# Editing a minibinder against Immunity protein 50

The target is Immunity protein 50 of a polymorphic toxin system, from Chitinophaga.

Target sequence: MSKEIIDKINSITKGLHFFEFSVLSYKKGILEIAGSKDMIYYRNIKIIFRDVYAIIGTLEWKIIPDELCVDVIPYEDAKDLTSGYWFYSDLSVFKFNCDDTLPTYIIAKTIELEEQLLAQYELE

Starting minibinder: SDIDEIIEEVEEMLVEKLKDADDDDDKIKVFEEVIDFVEEKIDDDDADDLMEVGFQVIRIFGKLTGGKNFNFVAIIFGDGEPYFKLAPAPQ

Structure prediction before any mutation:
């Protein structure tokens, strides 16, 4: 389930020189993130995390060209980033590789993807 | 609304306190002071409001400090007691 969504997101960003993510909102455990080749004119995708336990990183980031944009990593690989914090075993750690800073990590139960290639005028 | 007033006060605090912050460690202390203020004003049980104001603190802080020198950590426990940390980005 999460693997299929991760593979799809990585497929969408594959081969791009520029792609940007920005946190849109957080409410009642739901985190929404926009992804776009050009945030001024388009929203290409929206990523939705549910039952969010932690957000570690920044609110905006860019992909690293020629690297996977996002992956699920085991808790063992993330535990040093959350020293002094703990989370329930039914959560997953989603790691976004970021060009201009350390990776951004989202700890949440589920990930969903909305694919929309919308020009800015269509969002009216 | 109550959170709009808190955000305005947060912005004023950040502008004033960051004028005196000379390095990244001083700036982190300012961030922590402002987060402590937010956590005093917003009930720990109101995770949605705390996260909304916390994100605004991070955004305003980033704007005033040039944006990319810092990572943040937001920890949201299942019991609704989130809190925020800031660390310098690697150079």
């Amino acid at each position: 389930m999460s693997k299929e969504i991760i593979d799809k997101i990585n497929s969408i960003t594959k081969g791009l020189h520029f792609f940007e993510f920005s946190v849109l909102s957080y409410k009642k455990g739901i985190l929404e993130i926009a992804g776009s080749k050009d945030m001024i004119y388009y929203r290409n995708i929206k990523i939705i995390f549910r039952d969010v336990y932690a957000i570690i990183g920044t609110l905006e980031w860019k992909i690293i060209p020629d690297e996977l944009c996002v992956d699920v990593i085991p808790y063992e690989d993330a535990k040093d980033l959350t020293s002094g914090y703990w989370f329930y075993s039914d959560l997953s750690v989603f790691k976004f590789n970021c060009d201009d800073t350390l990776p951004t990590y989202i700890i949440a139960k589920t990930i969903e993807l909305e694919e929309q290639l919308l020009a800015q005028y269509e969002l009216e | 609304s109550d959170i709009d007033e808190i955000i305005e006060e947060v912005e004023e605090m950040l502008v004033e306190k960051l004028k005196d912050a000379d390095d990244d460690d001083d700036k982190i202390k300012v961030f922590e002071e402002v987060i402590d203020f937010v956590e005093e004003k917003i009930d720990d049980d109101d995770a949605d409001d705390l996260m909304e104001v916390g994100f605004q603190v991070i955004r305003i802080f980033g704007k005033l400090t040039g944006g990319k020198n810092f990572n943040f950590v937001a920890i949201i426990f299942g019991d609704g007691e989130p809190y925020f940390k800031l660390a310098p980005a690697p150079q």

All structures and binding outcomes here are computed predictions, with no affinity measurements behind them.

## Phe72 to Ile

Once Phe72 to Ile is introduced, the predicted interaction with the target weakens. Phe72 sits in the binder's first strand, where its backbone hydrogen bonds to the target's Gly57. The mutant cannot be placed reliably on the target, so its contacts are unknown, though the aromatic ring may matter. The starting sequence remains the working design.

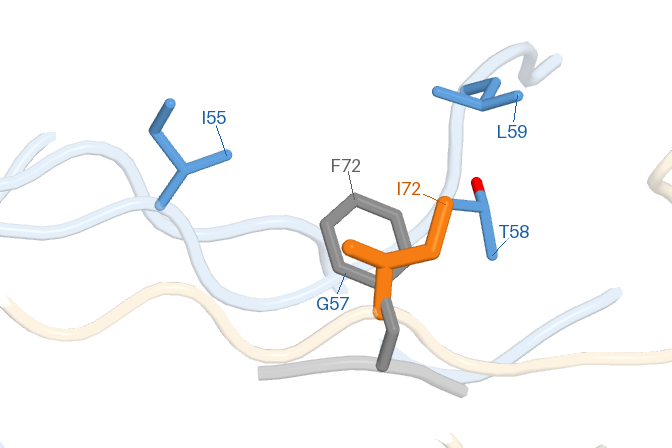
Phe72 to Ile beside target Ile55, Gly57, Thr58 and Leu59, with the old side chain gray, the new one orange and target residues blue. Here and below, any dashes link polar atoms that lie close in one sampled model; the discussion ignores those that don't recur across predictions.

## Ile75 to Leu

The Ile75 to Leu mutant is predicted to be about as able to bind as the working design. Further along the same strand, Ile75 rests against target Tyr85. Leucine keeps that contact and adds target Ala54 and Ile56, but the extra packing brings no clear benefit, and the edit is set aside.

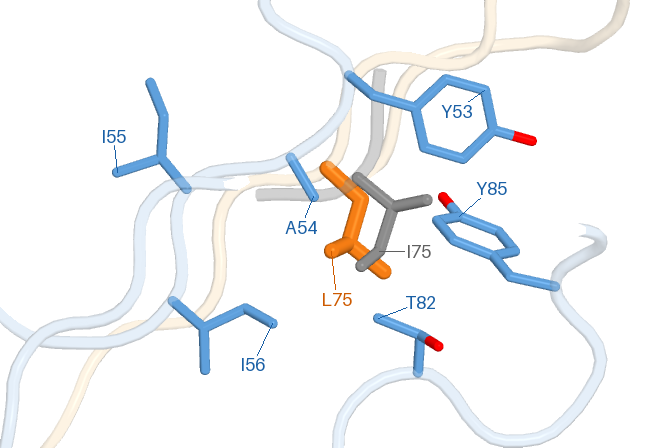
Ile75 to Leu, with target Ala54, Ile56, Thr82 and Tyr85.

## Ile76 to Lys

Binding after Ile76 to Lys is predicted to be much stronger. In the loop after the first strand, Ile76 touches target Tyr26 and forms a backbone hydrogen bond with target Tyr53. Lysine keeps the bond and leans on Tyr53 instead, plausibly laying its long carbon chain against the ring while its charge stays in water.

The surroundings shift too. Binder Asp48 lets go of target Lys27 and its hydrogen bond to Lys28, while binder Glu52 meets Lys27. Binder Arg59 gains a hydrogen bond to the target's Leu24 backbone, and binder Ile75 reaches target Thr82. The gain may reflect this broader resettling. Lys76 joins the working design.

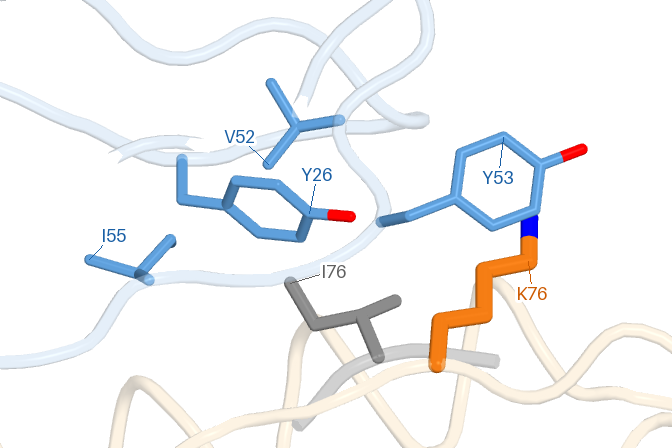
Ile76 to Lys, with target Tyr26, Val52, Tyr53 and Ile55.

## Ala74 to Ile

Ala74 to Ile brings a predicted loss in affinity. This first-strand position keeps its backbone hydrogen bond with target Ile55 either way. However, binder Phe55 trades target Ile55 for Ser25, and binder Ile75 loses target Ala54. A branched side chain may crowd its neighbours, so alanine stays.

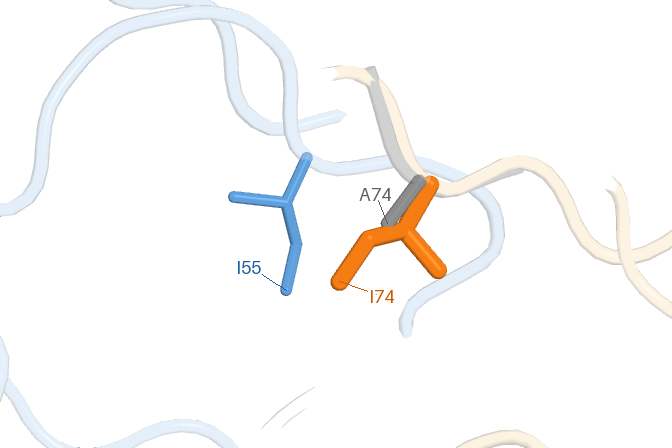
Ala74 to Ile, with target Ile55.

## Ala74 to Val

Under Ala74 to Val, computed affinity drops sharply. The backbone bond to target Ile55 again survives, while binder Ile75 slips off target Thr82. Both replacements branch close to the backbone, which this site may not accommodate, but the contacts do not explain why the smaller one costs more. The edit is dropped.

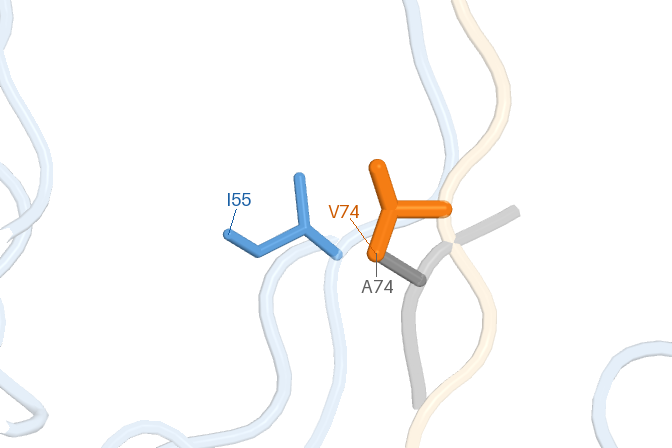
Ala74 to Val, with target Ile55.

## Ile75 to Ala

For the Ile75 to Ala mutant, the modelled interface binds better. In the working design, Ile75 touches target Ala54 and Thr82. Alanine keeps only Ala54, and binder Phe77 takes over Thr82. Trimming the side chain may make room for that ring, which the equally bulky leucine would not have done. Ala75 is carried forward.

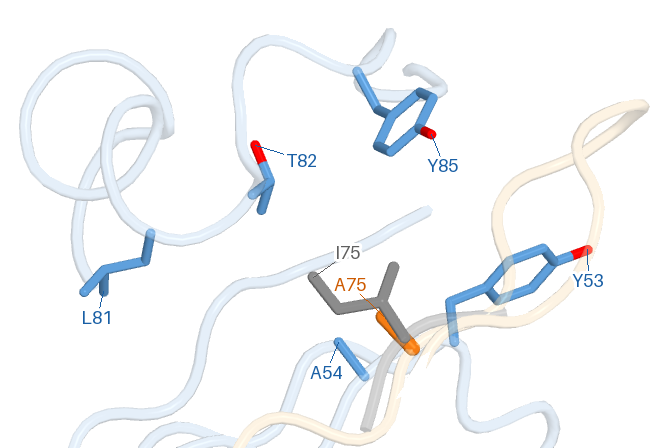
Ile75 to Ala, with target Ala54, Thr82 and Tyr85.

## Asp79 to Glu

Once Asp79 becomes Glu, the predicted interaction is essentially unaltered. Neither acid makes lasting contact with the target from this binder loop. Binder Lys68 loses touch with target Asp100 at no apparent cost, and the working design keeps Asp79.

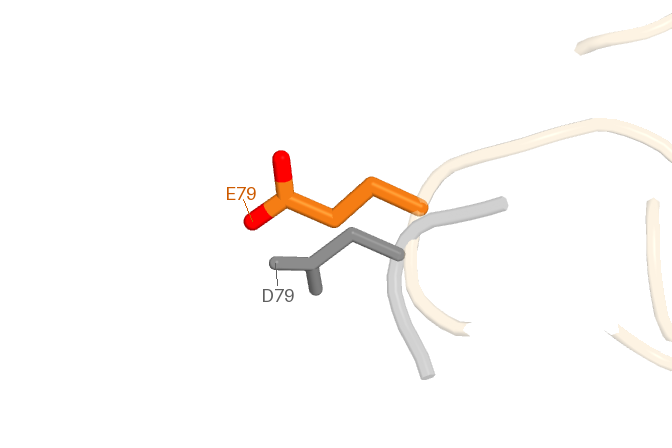
Asp79 to Glu, with no target residue near enough to draw.

## Phe72 to Met

Phe72 to Met is expected to leave the binder far less able to bind. The phenylalanine now lies across target Ile55, Gly57, Thr58 and Leu59. Methionine retains the backbone bond to Gly57 but packs only against Leu59, and a new contact between binder Phe77 and target Phe87 does not compensate. A flat ring probably covers the surface around a glycine better than an aliphatic chain can. Phe72 stays.

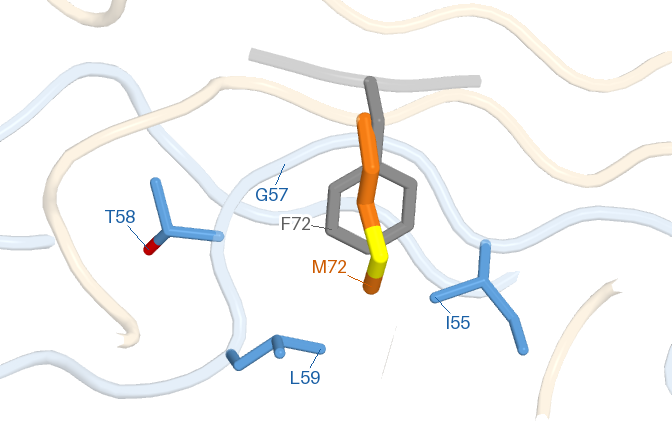
Phe72 to Met, with target Ile55, Gly57, Thr58 and Leu59.

## Met51 to Phe

Predicted binding after Met51 to Phe is stronger. From the binder's third helix, methionine touches target Tyr26. Phenylalanine reaches both Tyr26 and Tyr53, and neighbouring binder Glu52 also settles against Tyr26. A rigid, nonpolar ring seems a good partner for these aromatic residues, and Phe51 enters the working design.

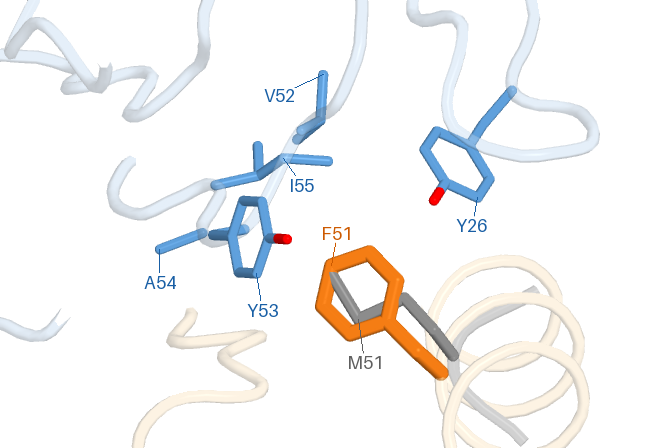
Met51 to Phe, with target Tyr26, Tyr53 and Ile55.

## Phe55 to Glu

Phe55 to Glu gives a large loss in computed affinity. One helical turn past position 51, Phe55 nestles among target Val23, Tyr26, Leu31, Ile55 and Leu59. The mutant yields no trustworthy bound structure. Removing a big ring and putting a charge against this greasy patch would both be expected to hurt. The edit is not kept.

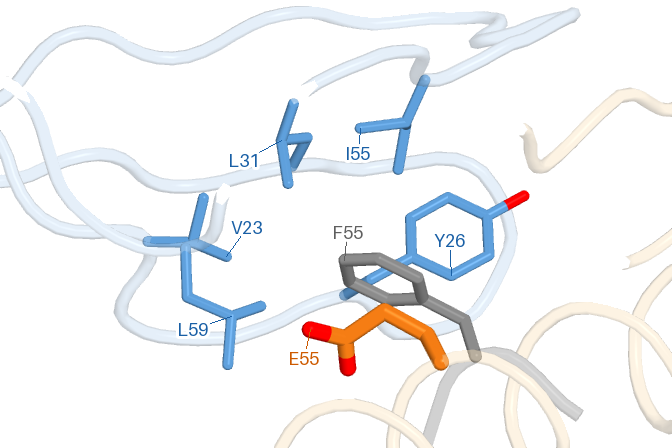
Phe55 to Glu, with target Val23, Tyr26, Leu31, Ile55 and Leu59.

## Phe55 to Met

Under Phe55 to Met, predicted affinity goes down. Methionine holds target Tyr26 and Ile55 but misses Val23, Leu31 and Leu59. Binder Phe51 also loses target Tyr53, and binder Phe72 loses target Ile55 and Gly57.

Binder Phe77 picks up Tyr53 and binder Gly67 gains a backbone bond with target Glu60, but these do not offset the losses. The patch appears to need the breadth of a ring as well as hydrophobicity, so Phe55 stays.

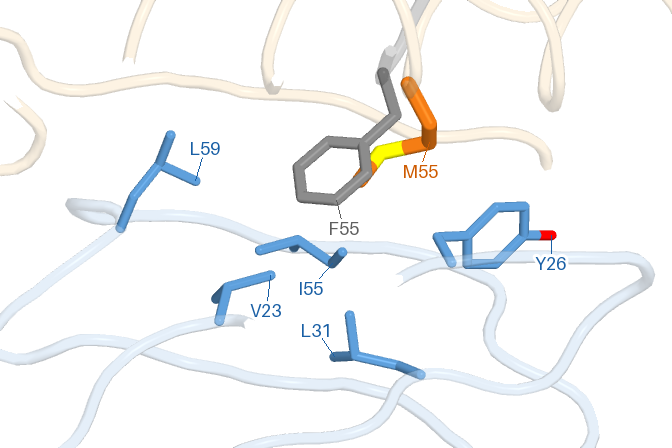
Phe55 to Met, with target Val23, Tyr26, Leu31, Ile55 and Leu59.

## Phe72 to Val

For the Phe72 to Val mutant, the interface is predicted to bind worse. Like methionine, valine keeps the backbone bond to target Gly57 and packs only on target Leu59. Binder Phe55 loses Leu59, and binder Arg59 loses its bond to target Leu24. Binder Lys68 moves away from the like-charged target Lys62, which does not rescue the mutant. Phe72 is retained, its ring again the likely advantage.

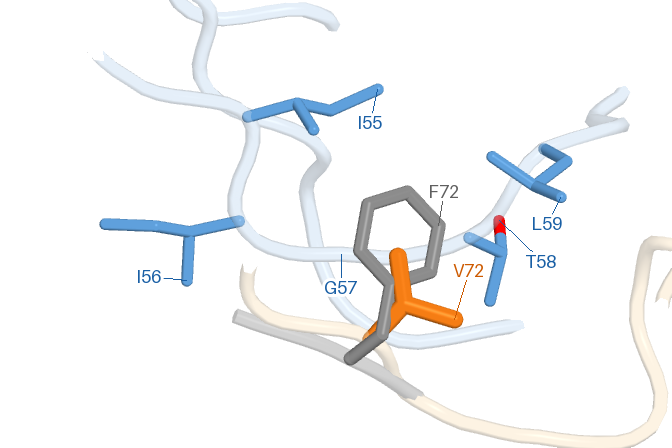
Phe72 to Val, with target Ile55, Gly57, Thr58 and Leu59.

## Arg59 to Leu

Once Arg59 is replaced by Leu, the modelled interaction holds at about the same strength. This third-helix position gives up its hydrogen bond to the target's Leu24 backbone and instead packs against target Val23, Ser25 and Leu59.

Binder Gly67 gains a backbone bond with target Glu60, but binder Phe51 loses target Tyr53 and binder Phe55 loses target Val23 and Leu59. The gains and losses seem to cancel, and arginine stays.

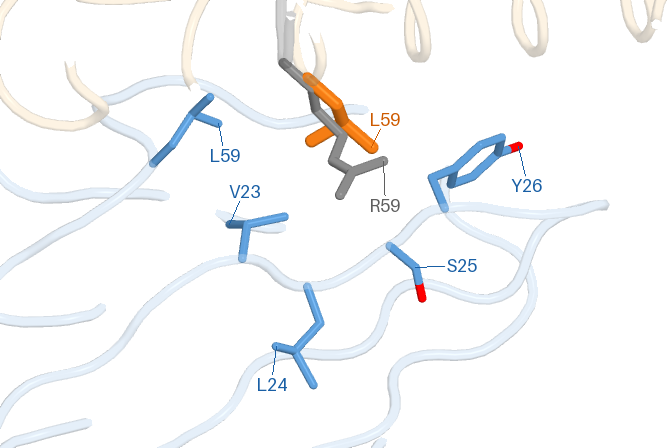
Binder Arg59 to Leu, with target Val23, Leu24, Ser25 and Leu59.

## Asn69 to Lys

The Asn69 to Lys mutant is predicted to be about as able to bind as before. In the loop leading into the first strand, neither side chain engages the target consistently, so the new charge has no evident partner. Binder Phe51 loses target Tyr53 with little effect. The edit is left out.

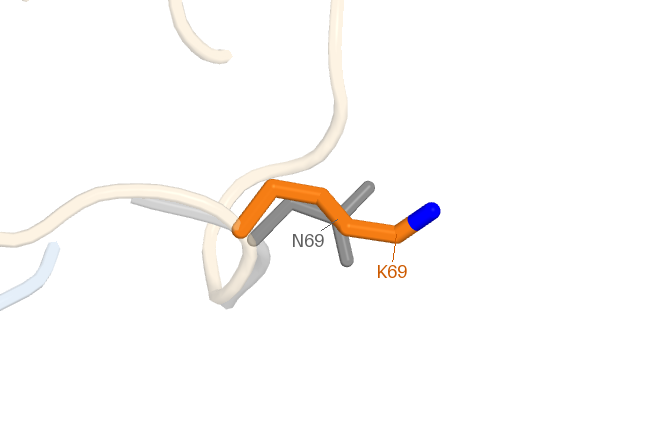
Asn69 to Lys, with no target residue within drawing range.

## Asp79 to Glu, with Phe51 present

Computed binding after Asp79 to Glu is about the same, as it was before Phe51 arrived. Lengthening the acidic side chain still gives this loop position no stable hold on the target, and Asp79 remains.

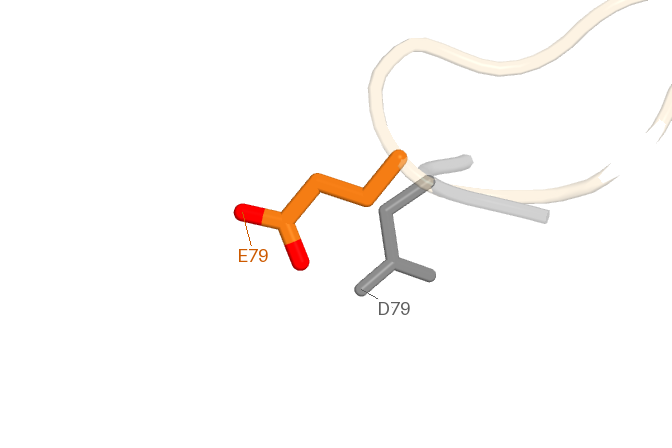
Asp79 to Glu, with no target residue close enough to show.

## Asn71 to Glu

Asn71 to Glu produces no clear change in predicted affinity. In the working design, this first-strand asparagine only grazes target Gly57, Thr58, Thr101 and Leu102. Glutamate brushes the same residues apart from Thr101. Such light contact probably leaves room for water around the charge. The working design keeps Asn71.

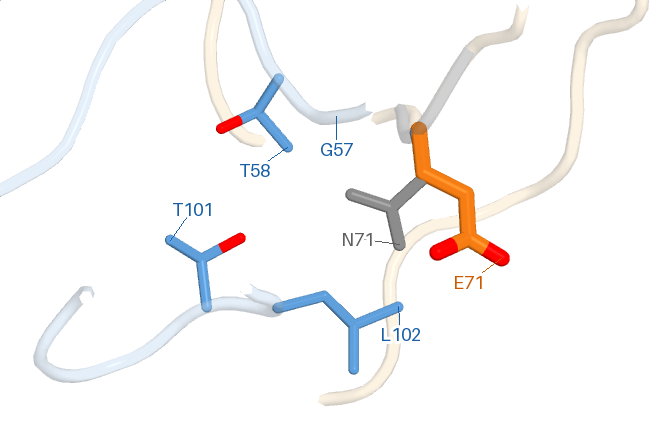
Asn71 to Glu, with target Gly57, Thr58, Thr101 and Leu102.

## Ile58 to Ala

Under Ile58 to Ala, modelled affinity falls steeply. From the third helix, both residues only skim target Leu59, so direct contact does not explain the drop. Elsewhere, binder Phe72 loses its packing on target Gly57 and Thr58, and binder Phe51 loses target Tyr53. Isoleucine may brace the binder's own core and hold those rings in place. It stays.

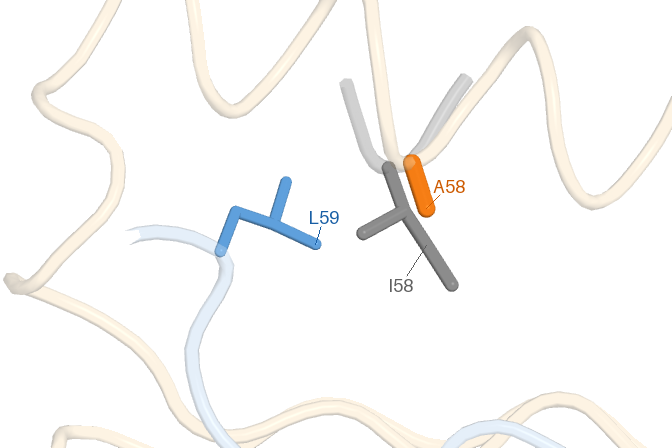
Ile58 to Ala, with target Leu59.

## Phe51 to Tyr

For the Phe51 to Tyr mutant, the computed interface binds worse. Tyrosine keeps target Tyr26 but, like the original methionine, misses target Tyr53. That contact also vanished in mutants whose predicted binding held steady, so it is unlikely to be the whole explanation. The added hydroxyl may be awkward to fit or to bury here. Phe51 is retained.

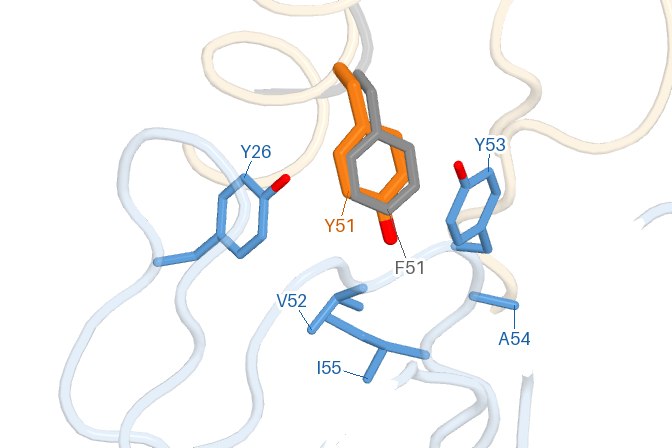
Phe51 to Tyr, with target Tyr26, Tyr53 and Ile55.

## The resulting design

The best design combines Ile76 to Lys, Ile75 to Ala and Met51 to Phe. It is predicted to bind far better than the starting sequence, and its interface is modelled with confidence.

Final sequence: SDIDEIIEEVEEMLVEKLKDADDDDDKIKVFEEVIDFVEEKIDDDDADDLFEVGFQVIRIFGKLTGGKNFNFVAAKFGDGEPYFKLAPAPQ

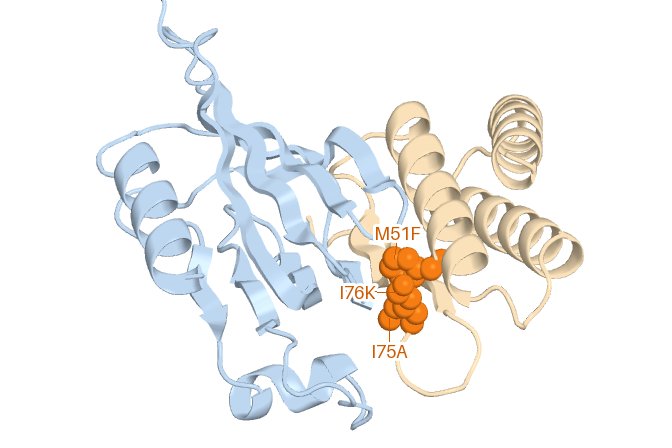
The whole final complex, with the target pale blue, the binder pale orange and side chains that differ from the start as orange spheres.

## What this target wants from a binder

The predictions favor a binder strand paired with the target's backbone, with binder positions 72, 74 and 76 hydrogen bonded to target Gly57, Ile55 and Tyr53. Those bonds are not enough alone, since several mutants keep them and still lose predicted affinity. Along this stretch, the favored side chains are phenylalanine at 72, alanine at 74 and 75, and lysine at 76 against target Tyr53. Binder Phe77, never itself edited, then lies against target Thr82, Tyr85, Trp86 and Phe87.

On the binder's third helix, the models favor phenylalanine at 55 for the hydrophobic patch of target Val23, Tyr26, Leu31, Ile55 and Leu59, and phenylalanine at 51 beside target Tyr26 and Tyr53. Binder Ile58 is worth keeping despite its slight contact, probably as internal support. Binder positions 59, 69, 71 and 79 tolerate the substitutions tried without a clear gain.

The predictions argue against aliphatic replacements for the rings at binder positions 55 and 72, an acid at 55, branched side chains at 74, shrinking 58 to alanine and adding a hydroxyl to the ring at 51.